# Design review: a minibinder against an ArsR/SmtB family metalloregulator

The target, an ArsR/SmtB family transcription factor from Pseudomonadota: MTDSEALLKDLKIREAATCLKTLAHESRLRVMCALVDGEKNVQELMKVTGASQSNLSQHLAKMRDKGLLEFRREANQIFYSIADRKLLEILTALRTIFCN

The starting design, an 82-residue minibinder: SNKELIEEIEEIIIALAIILIIEAKANGIDNIKELPPEAQAIILQGLEIWKNASPERKKQIAEELDASEEELDAMFDAVENQ

Predicted structure:
Amino acid sequence: MTDSEALLKDLKIREAATCLKTLAHESRLRVMCALVDGEKNVQELMKVTGASQSNLSQHLAKMRDKGLLEFRREANQIFYSIADRKLLEILTALRTIFCN
Amino acid sequence: SNKELIEEIEEIIIALAIILIIEAKANGIDNIKELPPEAQAIILQGLEIWKNASPERKKQIAEELDASEEELDAMFDAVENQ
Repeated sequence: MTDSEALLKDLKIREAATCLKTLAHESRLRVMCALVDGEKNVQELMKVTGASQSNLSQHLAKMRDKGLLEFRREANQIFYSIADRKLLEILTALRTIFCN
Repeated sequence: SNKELIEEIEEIIIALAIILIIEAKANGIDNIKELPPEAQAIILQGLEIWKNASPERKKQIAEELDASEEELDAMFDAVENQ
């Protein structure tokens, strides 16, 4: 393995680790699971997670800063969605493990 | 470096174990033996890594996971005592 290939492999493992470490929180996992089926605005996320606006904003900011979420603006609302296709696959697999 | 890679792999395994423990609890599963064998293996491997980690390593892992050592201790103790 060349030095360039070793560096690229190391970076991909760090990206995966960052994603999983960010996701390994009950509140953040609830938000991400709620987004598996499509984008949601802040009000919808508060309903499905039971989180306060303040607590939810902190988690949304952290997950966005780590590259797990993206957002778009429409009509004075912000809609969040899962930014990473591999993360969507992980969350879908979790659903399969725990469904009959 | 190999040390950094090994530590990243350990942190991935611990993060996966935590995710599986949280989801099991959310689905009313109180005993990990009810989970598929692959999930059990990941949880037990995460438990072993955590239990064998030095105090400094536990502090580092908790910081990396934006969690407290007490939260992680409690989570893994609950699994161990099932």

The site was mostly helical. It ran along the target from Ile13 to Cys33, through a short loop at Ala24 and His25, and took in Lys62 and the region around Leu94 and Phe98. The binder laid its first helix across this surface, with the end of its third helix and the following loop alongside. All structures and changes in binding described here were predicted, not measured.

## 1. Glu11 to Lys

Changing binder Glu11 to Lys gave a plausibly less stable predicted interface than the starting design, which remained the current lead. In the first helix, Glu11 had rested against target Lys21 and formed a salt bridge with it. The mutant could not be placed reliably on the target, but a positive charge facing another lysine was a likely cause.

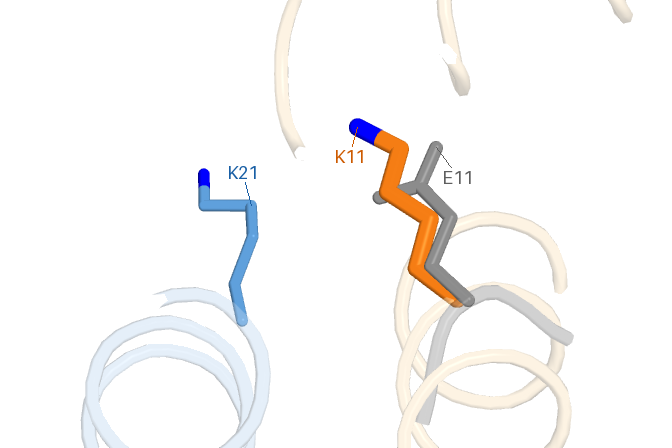
Binder Glu11 to Lys beside target Lys21, with the old side chain in gray, the new one in orange and target residues in blue. These views use one predicted model apiece and draw its polar contacts as dashes; the discussion ignores those that don't recur across predictions.

## 2. Glu4 to Tyr, Ile22 to Asp and Asp66 to Lys

With Glu4 to Tyr, Ile22 to Asp and Asp66 to Lys, the binder was predicted to perform far worse than the current lead. Glu4 had only grazed target Arg14, whereas Ile22 had packed against target His25, Glu26 and Leu29, and Asp66 had paired with target Arg28 and Lys62.

No dependable pose emerged. Asp22 would have put an acid beside target Glu26, and Lys66 a base beside two positive groups. Either could have hurt, but their effects were not separated.

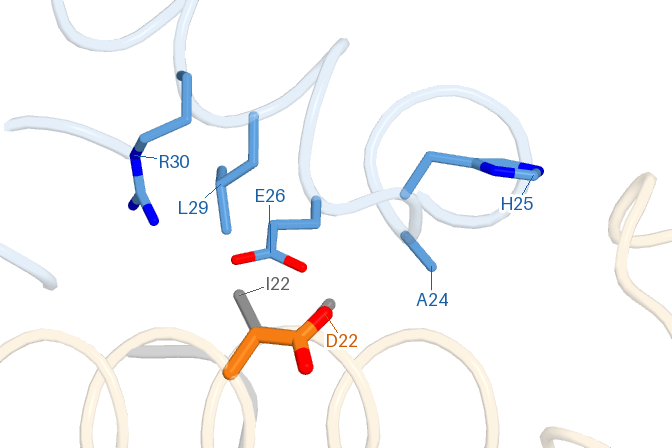
Binder Ile22 to Asp, laid onto the earlier design's pose, near target His25, Glu26 and Leu29.

## 3. Ile18 to Tyr

The substitution of binder Ile18 to Tyr was predicted to destabilize binding and was dropped. Ile18 had lain against target Ala24, where the target's helix gave way to a loop. A large aromatic ring may have been too bulky there, although the mutant's placement was too uncertain to show a clash.

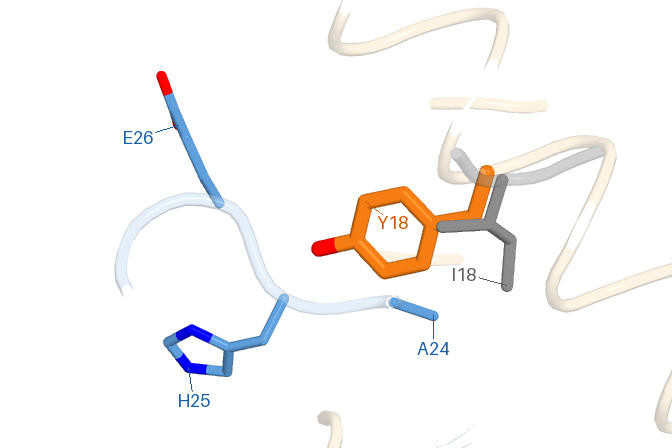
Binder Ile18 to Tyr beside target Ala24, His25 and Glu26.

## 4. Glu11 to Met

Modelled with the target, the Glu11 to Met mutant seemed no different as a binder and was not kept. Methionine still lay against target Lys21 but could not form a salt bridge. Binder Glu8 also lost its bridge to that lysine, and binder Ala15 its contact with it. Since removing the charge was tolerated, the earlier Lys11 result probably reflected repulsion more than a missing ion pair.

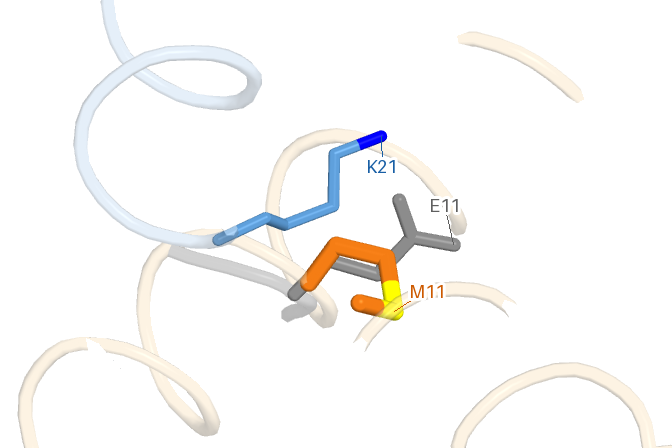
Binder Glu11 to Met beside target Lys21.

## 5. Glu23 to Met and Ala67 to Lys

After Glu23 to Met and Ala67 to Lys, the predicted interface was plausibly more stable, and this mutant became the current lead. Binder Glu23 had bridged to target Arg30 while lying against the hydrophobic Leu29 and Phe98. Met23 gave up the bridge and settled against target Leu94 and Phe98, surroundings well suited to a flexible nonpolar chain.

In the binder's loop, Ala67 had made no consistent contact. Lys67 reached the backbone of target Ala24 with a hydrogen bond and packed against target His25, which binder Asp66 now touched too. Either substitution, or both, could have supplied the gain.

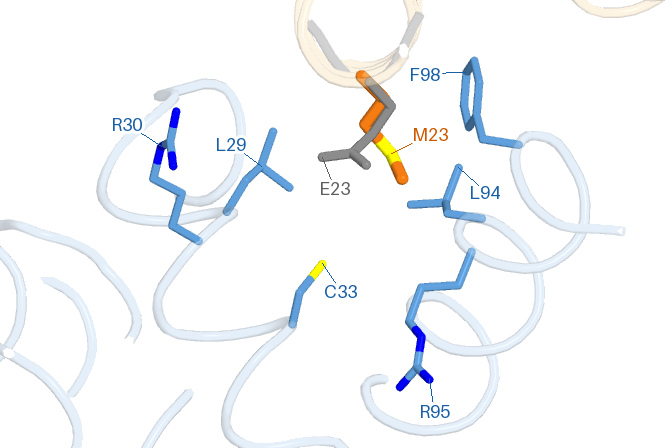
Binder Glu23 to Met among target Leu29, Arg30, Cys33, Leu94 and Phe98.

## 6. Asp66 to Glu

The Asp66 to Glu form was predicted to outperform the current lead and replaced it. In the preceding design, binder Asp66 had touched target His25 and bridged only to Arg28. Glu66 bridged to both target Arg28 and Lys62, suggesting that one more methylene helped the acid reach both charges. Elsewhere, binder Ile12 gained contact with target Ala16, while binder Glu8 lost its contacts with target Ala17 and Lys21.

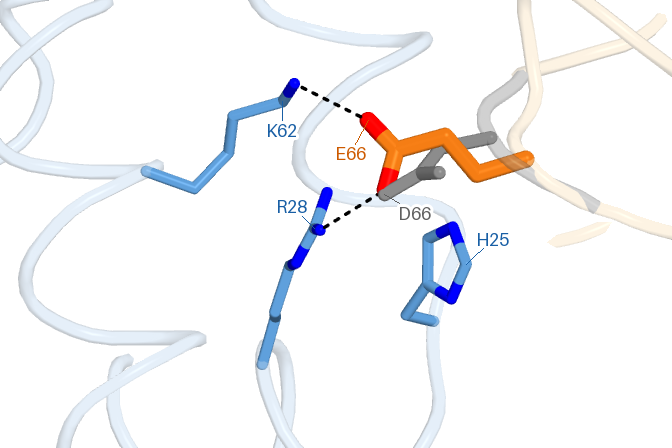
Binder Asp66 to Glu near target His25, Arg28 and Lys62.

## 7. Leu20 to Thr

Binder Leu20 to Thr was computed to be destabilizing for binding and was set aside. Both residues touched target Phe98, though binder Ile12 lost its contact with target Ala16 in the mutant. Threonine is shorter, more polar and less suited to a helix, so it probably covered the aromatic ring less well.

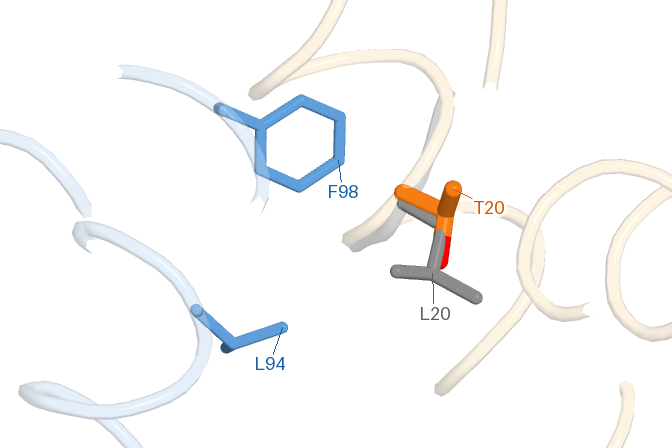
Binder Leu20 to Thr near target Leu94 and Phe98.

## 8. Leu47 to Met and Leu65 to Phe

The mutant carrying Leu47 to Met and Leu65 to Phe seemed, in the model, to bind about as well as the current lead, which stayed. Binder position 47, in the second helix, made no lasting target contact with either residue. In the third helix, Phe65 kept leucine's packing on target Lys21 and its backbone hydrogen bond to target His25, and also reached target Ala24. Binder Ile19 lost contact with target Leu20, possibly offsetting that addition.

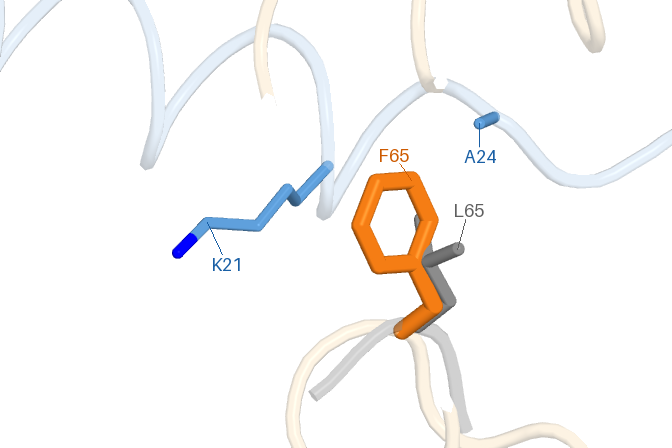
Binder Leu65 to Phe beside target Lys21 and Ala24.

## 9. Leu5 to Phe, Leu16 to Glu and Ile22 to Val

Together, Leu5 to Phe, Leu16 to Glu and Ile22 to Val left a predicted interface that was plausibly far less stable, and none was kept. Binder Phe5 still met target Ile13. Glu16 still met target Leu20, but now pressed a charge against a hydrophobic side chain. The shorter Val22 retained target Glu26 and Leu29 but lost His25.

Binder Glu8 regained target Ala17 and Lys21, while Ile12 lost target Ala16. Partial burial of Glu16 was a reasonable suspect, though it was never tested alone.

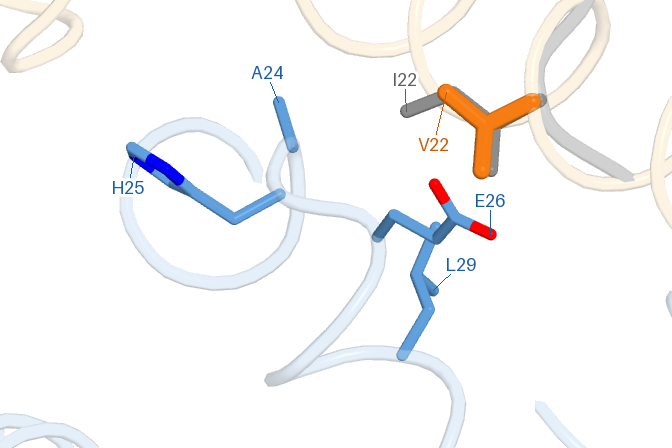
Binder Ile22 to Val near target His25, Glu26 and Leu29.

## 10. Glu48 to Ser

The Glu48 to Ser form performed on a par with the current lead in the prediction and was not adopted. Neither side chain at this position in the binder's second helix engaged the target consistently, which fitted the lack of effect.

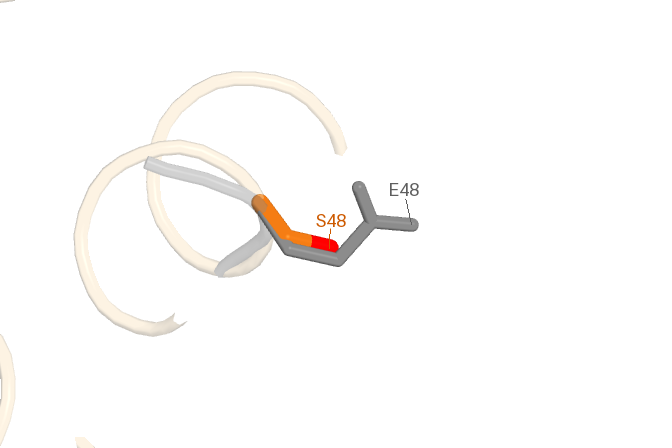
Binder Glu48 to Ser, with no target residue close enough to be drawn.

## 11. Ala15 to Glu

Binder Ala15 to Glu was predicted to be strongly destabilizing, so the current lead stood. The alanine methyl had nestled against target Leu20 and Lys21. Glutamate might have been expected to pair with the lysine, but no trustworthy pose was obtained. A longer, charged side chain probably could not be accommodated where the helices came so close.

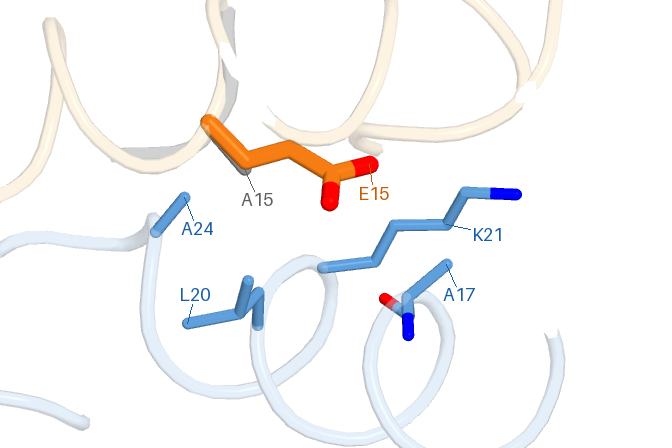
Binder Ala15 to Glu among target Ala17, Leu20, Lys21 and Ala24.

## 12. Asn27 to Met and Leu65 to Gln

Modelled in the complex, the mutant with Asn27 to Met and Leu65 to Gln seemed a much weaker binder and was discarded. Met27 still touched target Phe98, and Gln65 kept the packing on target Lys21 and the backbone bond to His25. Binder Ile19 lost target Leu20, but that had also happened with Phe65 at no overall cost. The contacts therefore did not explain the drop, although a polar amide may have been a poor replacement for leucine.

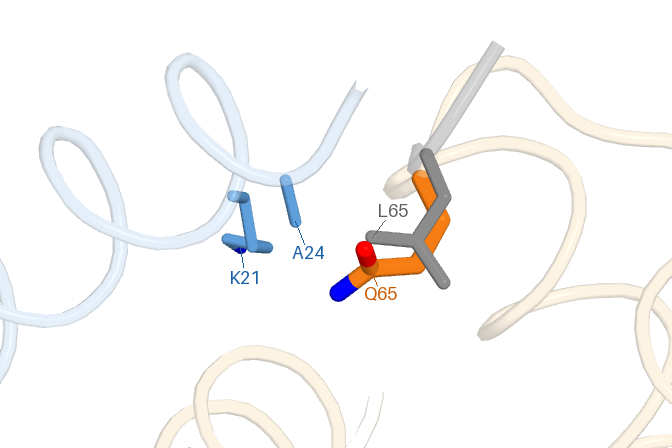
Binder Leu65 to Gln beside target Lys21 and Ala24.

## 13. Ala24 to Ile and Glu66 to Asn

With binder Ala24 to Ile and Glu66 to Asn, the modelled interface was plausibly much less stable, and the current lead was retained. Ile24 packed against target Phe98, which alanine had only brushed in that model. Asn66 lost the salt bridges to target Arg28 and Lys62 and kept just glancing contact with His25 and Arg28. Losing the acid was the more visible cost, but added bulk at binder position 24 may also have contributed.

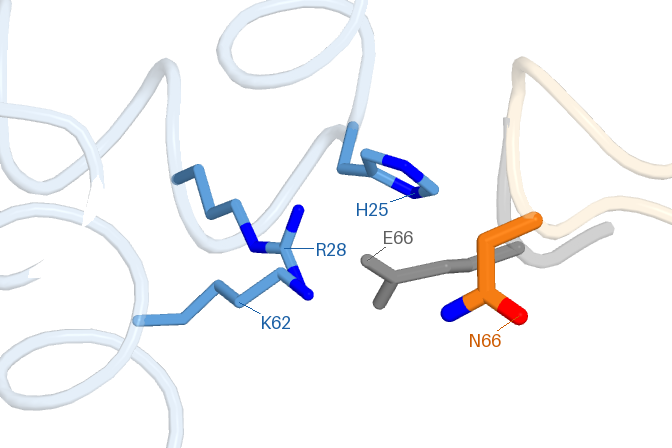
Binder Glu66 to Asn near target His25, Arg28 and Lys62.

## 14. Glu8 to Leu, Ala39 to Val and Leu65 to Phe

The form combining Glu8 to Leu, Ala39 to Val and Leu65 to Phe was predicted to do better than the current lead and took its place. Binder Glu8 had only skimmed target Ile13, Arg14, Ala17 and Lys21. Leu8 packed against Ile13 and Arg14, whose side chains both offer nonpolar surface.

Binder position 39 stayed out of steady contact, and Phe65 again added target Ala24. Binder Ile12 lost target Ile13, and Ile19 lost target Leu20. Because Phe65 had appeared earlier in a neutral mutant, Leu8 was the likeliest contributor, though it was not isolated.

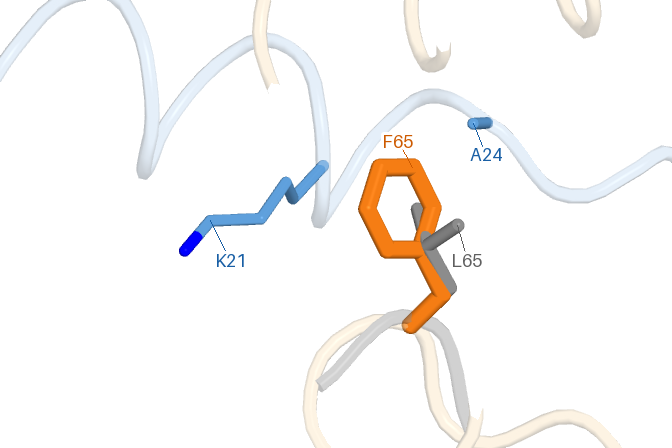
Binder Leu65 to Phe, from the triple mutant, beside target Lys21 and Ala24.

## 15. Ala15 to Ile

Binder Ala15 to Ile was computed to destabilize binding severely and was rejected. Isoleucine still touched target Leu20 and Lys21, but contacts shifted along the helix. Binder Leu5, Ile12 and Ile18 lost target Ile13, Leu20 and Ala24, respectively, while binder Glu11, Ile19 and Met23 gained packing on target Lys21, Leu20 and Leu29. The branched side chain appeared to have disturbed the seating of the helix.

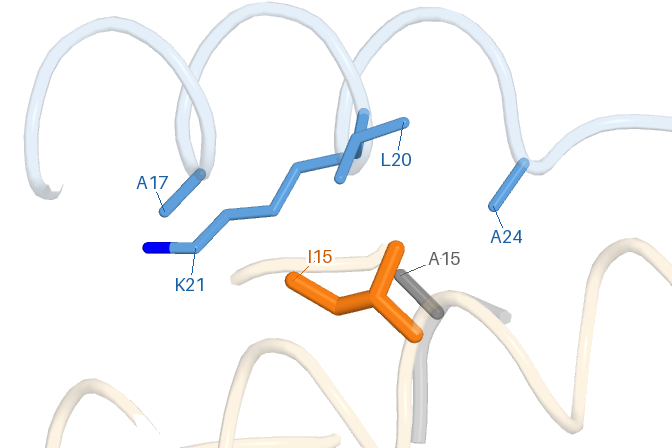
Binder Ala15 to Ile among target Ala17, Leu20, Lys21 and Ala24.

## 16. Ala15 to Tyr

The modelled Ala15 to Tyr mutant seemed a far weaker binder, leaving the current lead unchanged. Tyrosine also touched target Leu20 and Lys21, and binder Leu8 and Glu64 gained packing on target Ala17 and Lys21, respectively. However, binder Glu11 lost its salt bridge, Leu16 lost target Leu20, and Phe65 lost its backbone bond to target His25. Acidic, aliphatic and aromatic replacements had now all fared badly, pointing to size as the shared problem.

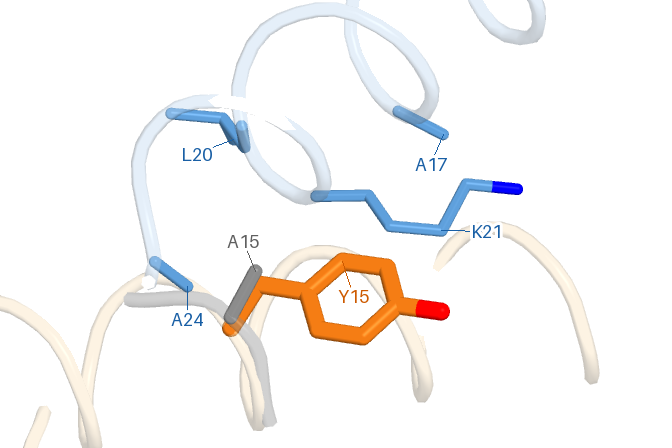
Binder Ala15 to Tyr among target Ala17, Leu20, Lys21 and Ala24.

## 17. Ala24 to Val and Leu35 to Glu

After binder Ala24 to Val and Leu35 to Glu, the predicted interface was plausibly far less stable, and neither substitution was carried forward. Ala24 in the first helix and Leu35 in the following loop had both packed against target Phe98, and neither replacement held that contact. Glutamate was a poor match for an aromatic ring, and valine may have crowded the packing, but their shares of the loss were unknown.

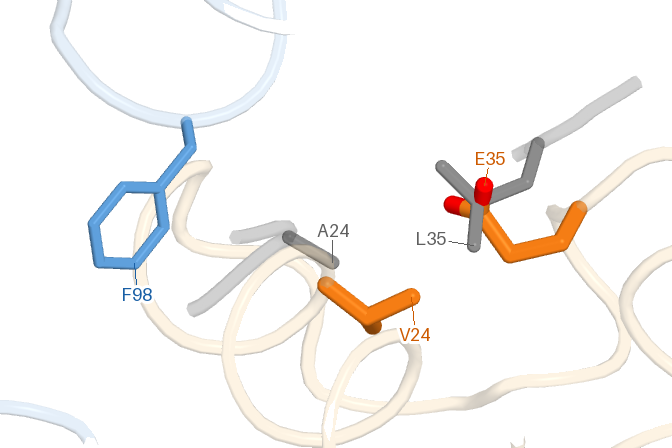
Binder Ala24 to Val and Leu35 to Glu near target Phe98.

## 18. Asn27 to Ala

The Asn27 to Ala form was predicted to match the current lead, which was kept. Alanine still touched target Phe98, so the amide of binder Asn27 appeared dispensable. This did not settle whether the larger Met27 had contributed to the loss in mutant 12.

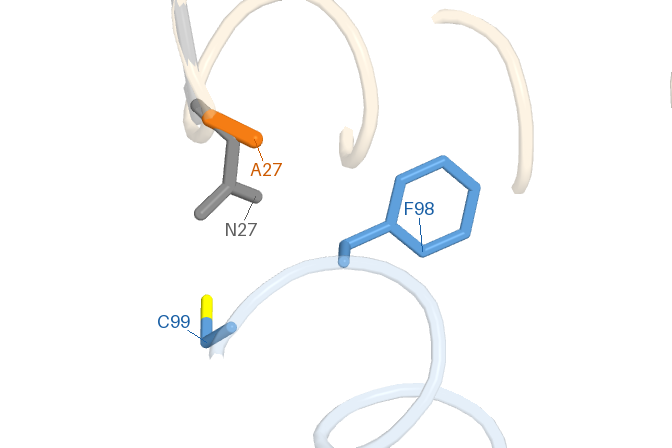
Binder Asn27 to Ala near target Phe98 and Cys99.

## The final design

The best design overall was mutant 14: SNKELIELIEEIIIALAIILIIMAKANGIDNIKELPPEVQAIILQGLEIWKNASPERKKQIAEEFEKSEEELDAMFDAVENQ

It carried Glu8 to Leu, Glu23 to Met, Ala39 to Val, Leu65 to Phe, Asp66 to Glu and Ala67 to Lys. Its interface was modelled with confidence, and its predicted binding was far better than that of the starting design.

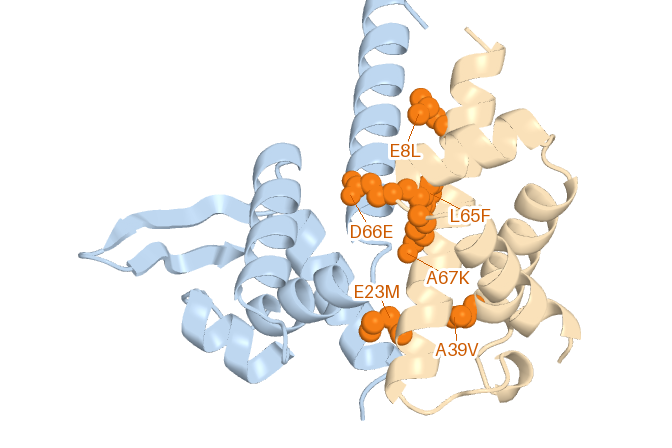
The whole final complex, with the target in pale blue, the binder in pale orange and side chains that differ from the start as orange spheres.

## What this target wants from a binder

The predictions favored a largely nonpolar face on the binder's first helix. Leu5 and Leu8 covered the region of target Ile13, while Ile12, Leu16, Ile18, Ile19 and Ile22 followed the target from Ala17 to Leu29. Within that face, alanine was strongly preferred at binder position 15, and tyrosine was disfavored at 18. Around target Phe98, the favored arrangement was binder Leu20, Met23, Ala24 and Leu35, with either asparagine or alanine at 27.

Beside this face, the predictions favored an acid at binder position 66, glutamate over aspartate, to meet target Arg28 and Lys62. They also supported leucine or phenylalanine at 65 and, on the evidence of a double mutant, lysine at 67 reaching the target's loop. Opposite target Lys21, binder position 11 accepted glutamate or methionine but not lysine.

The changes to avoid, on these predictions, were added bulk where the helices met closely, like charges facing each other, and polar or charged replacements for the binder's hydrophobic contacts, though several of those were seen only in combination.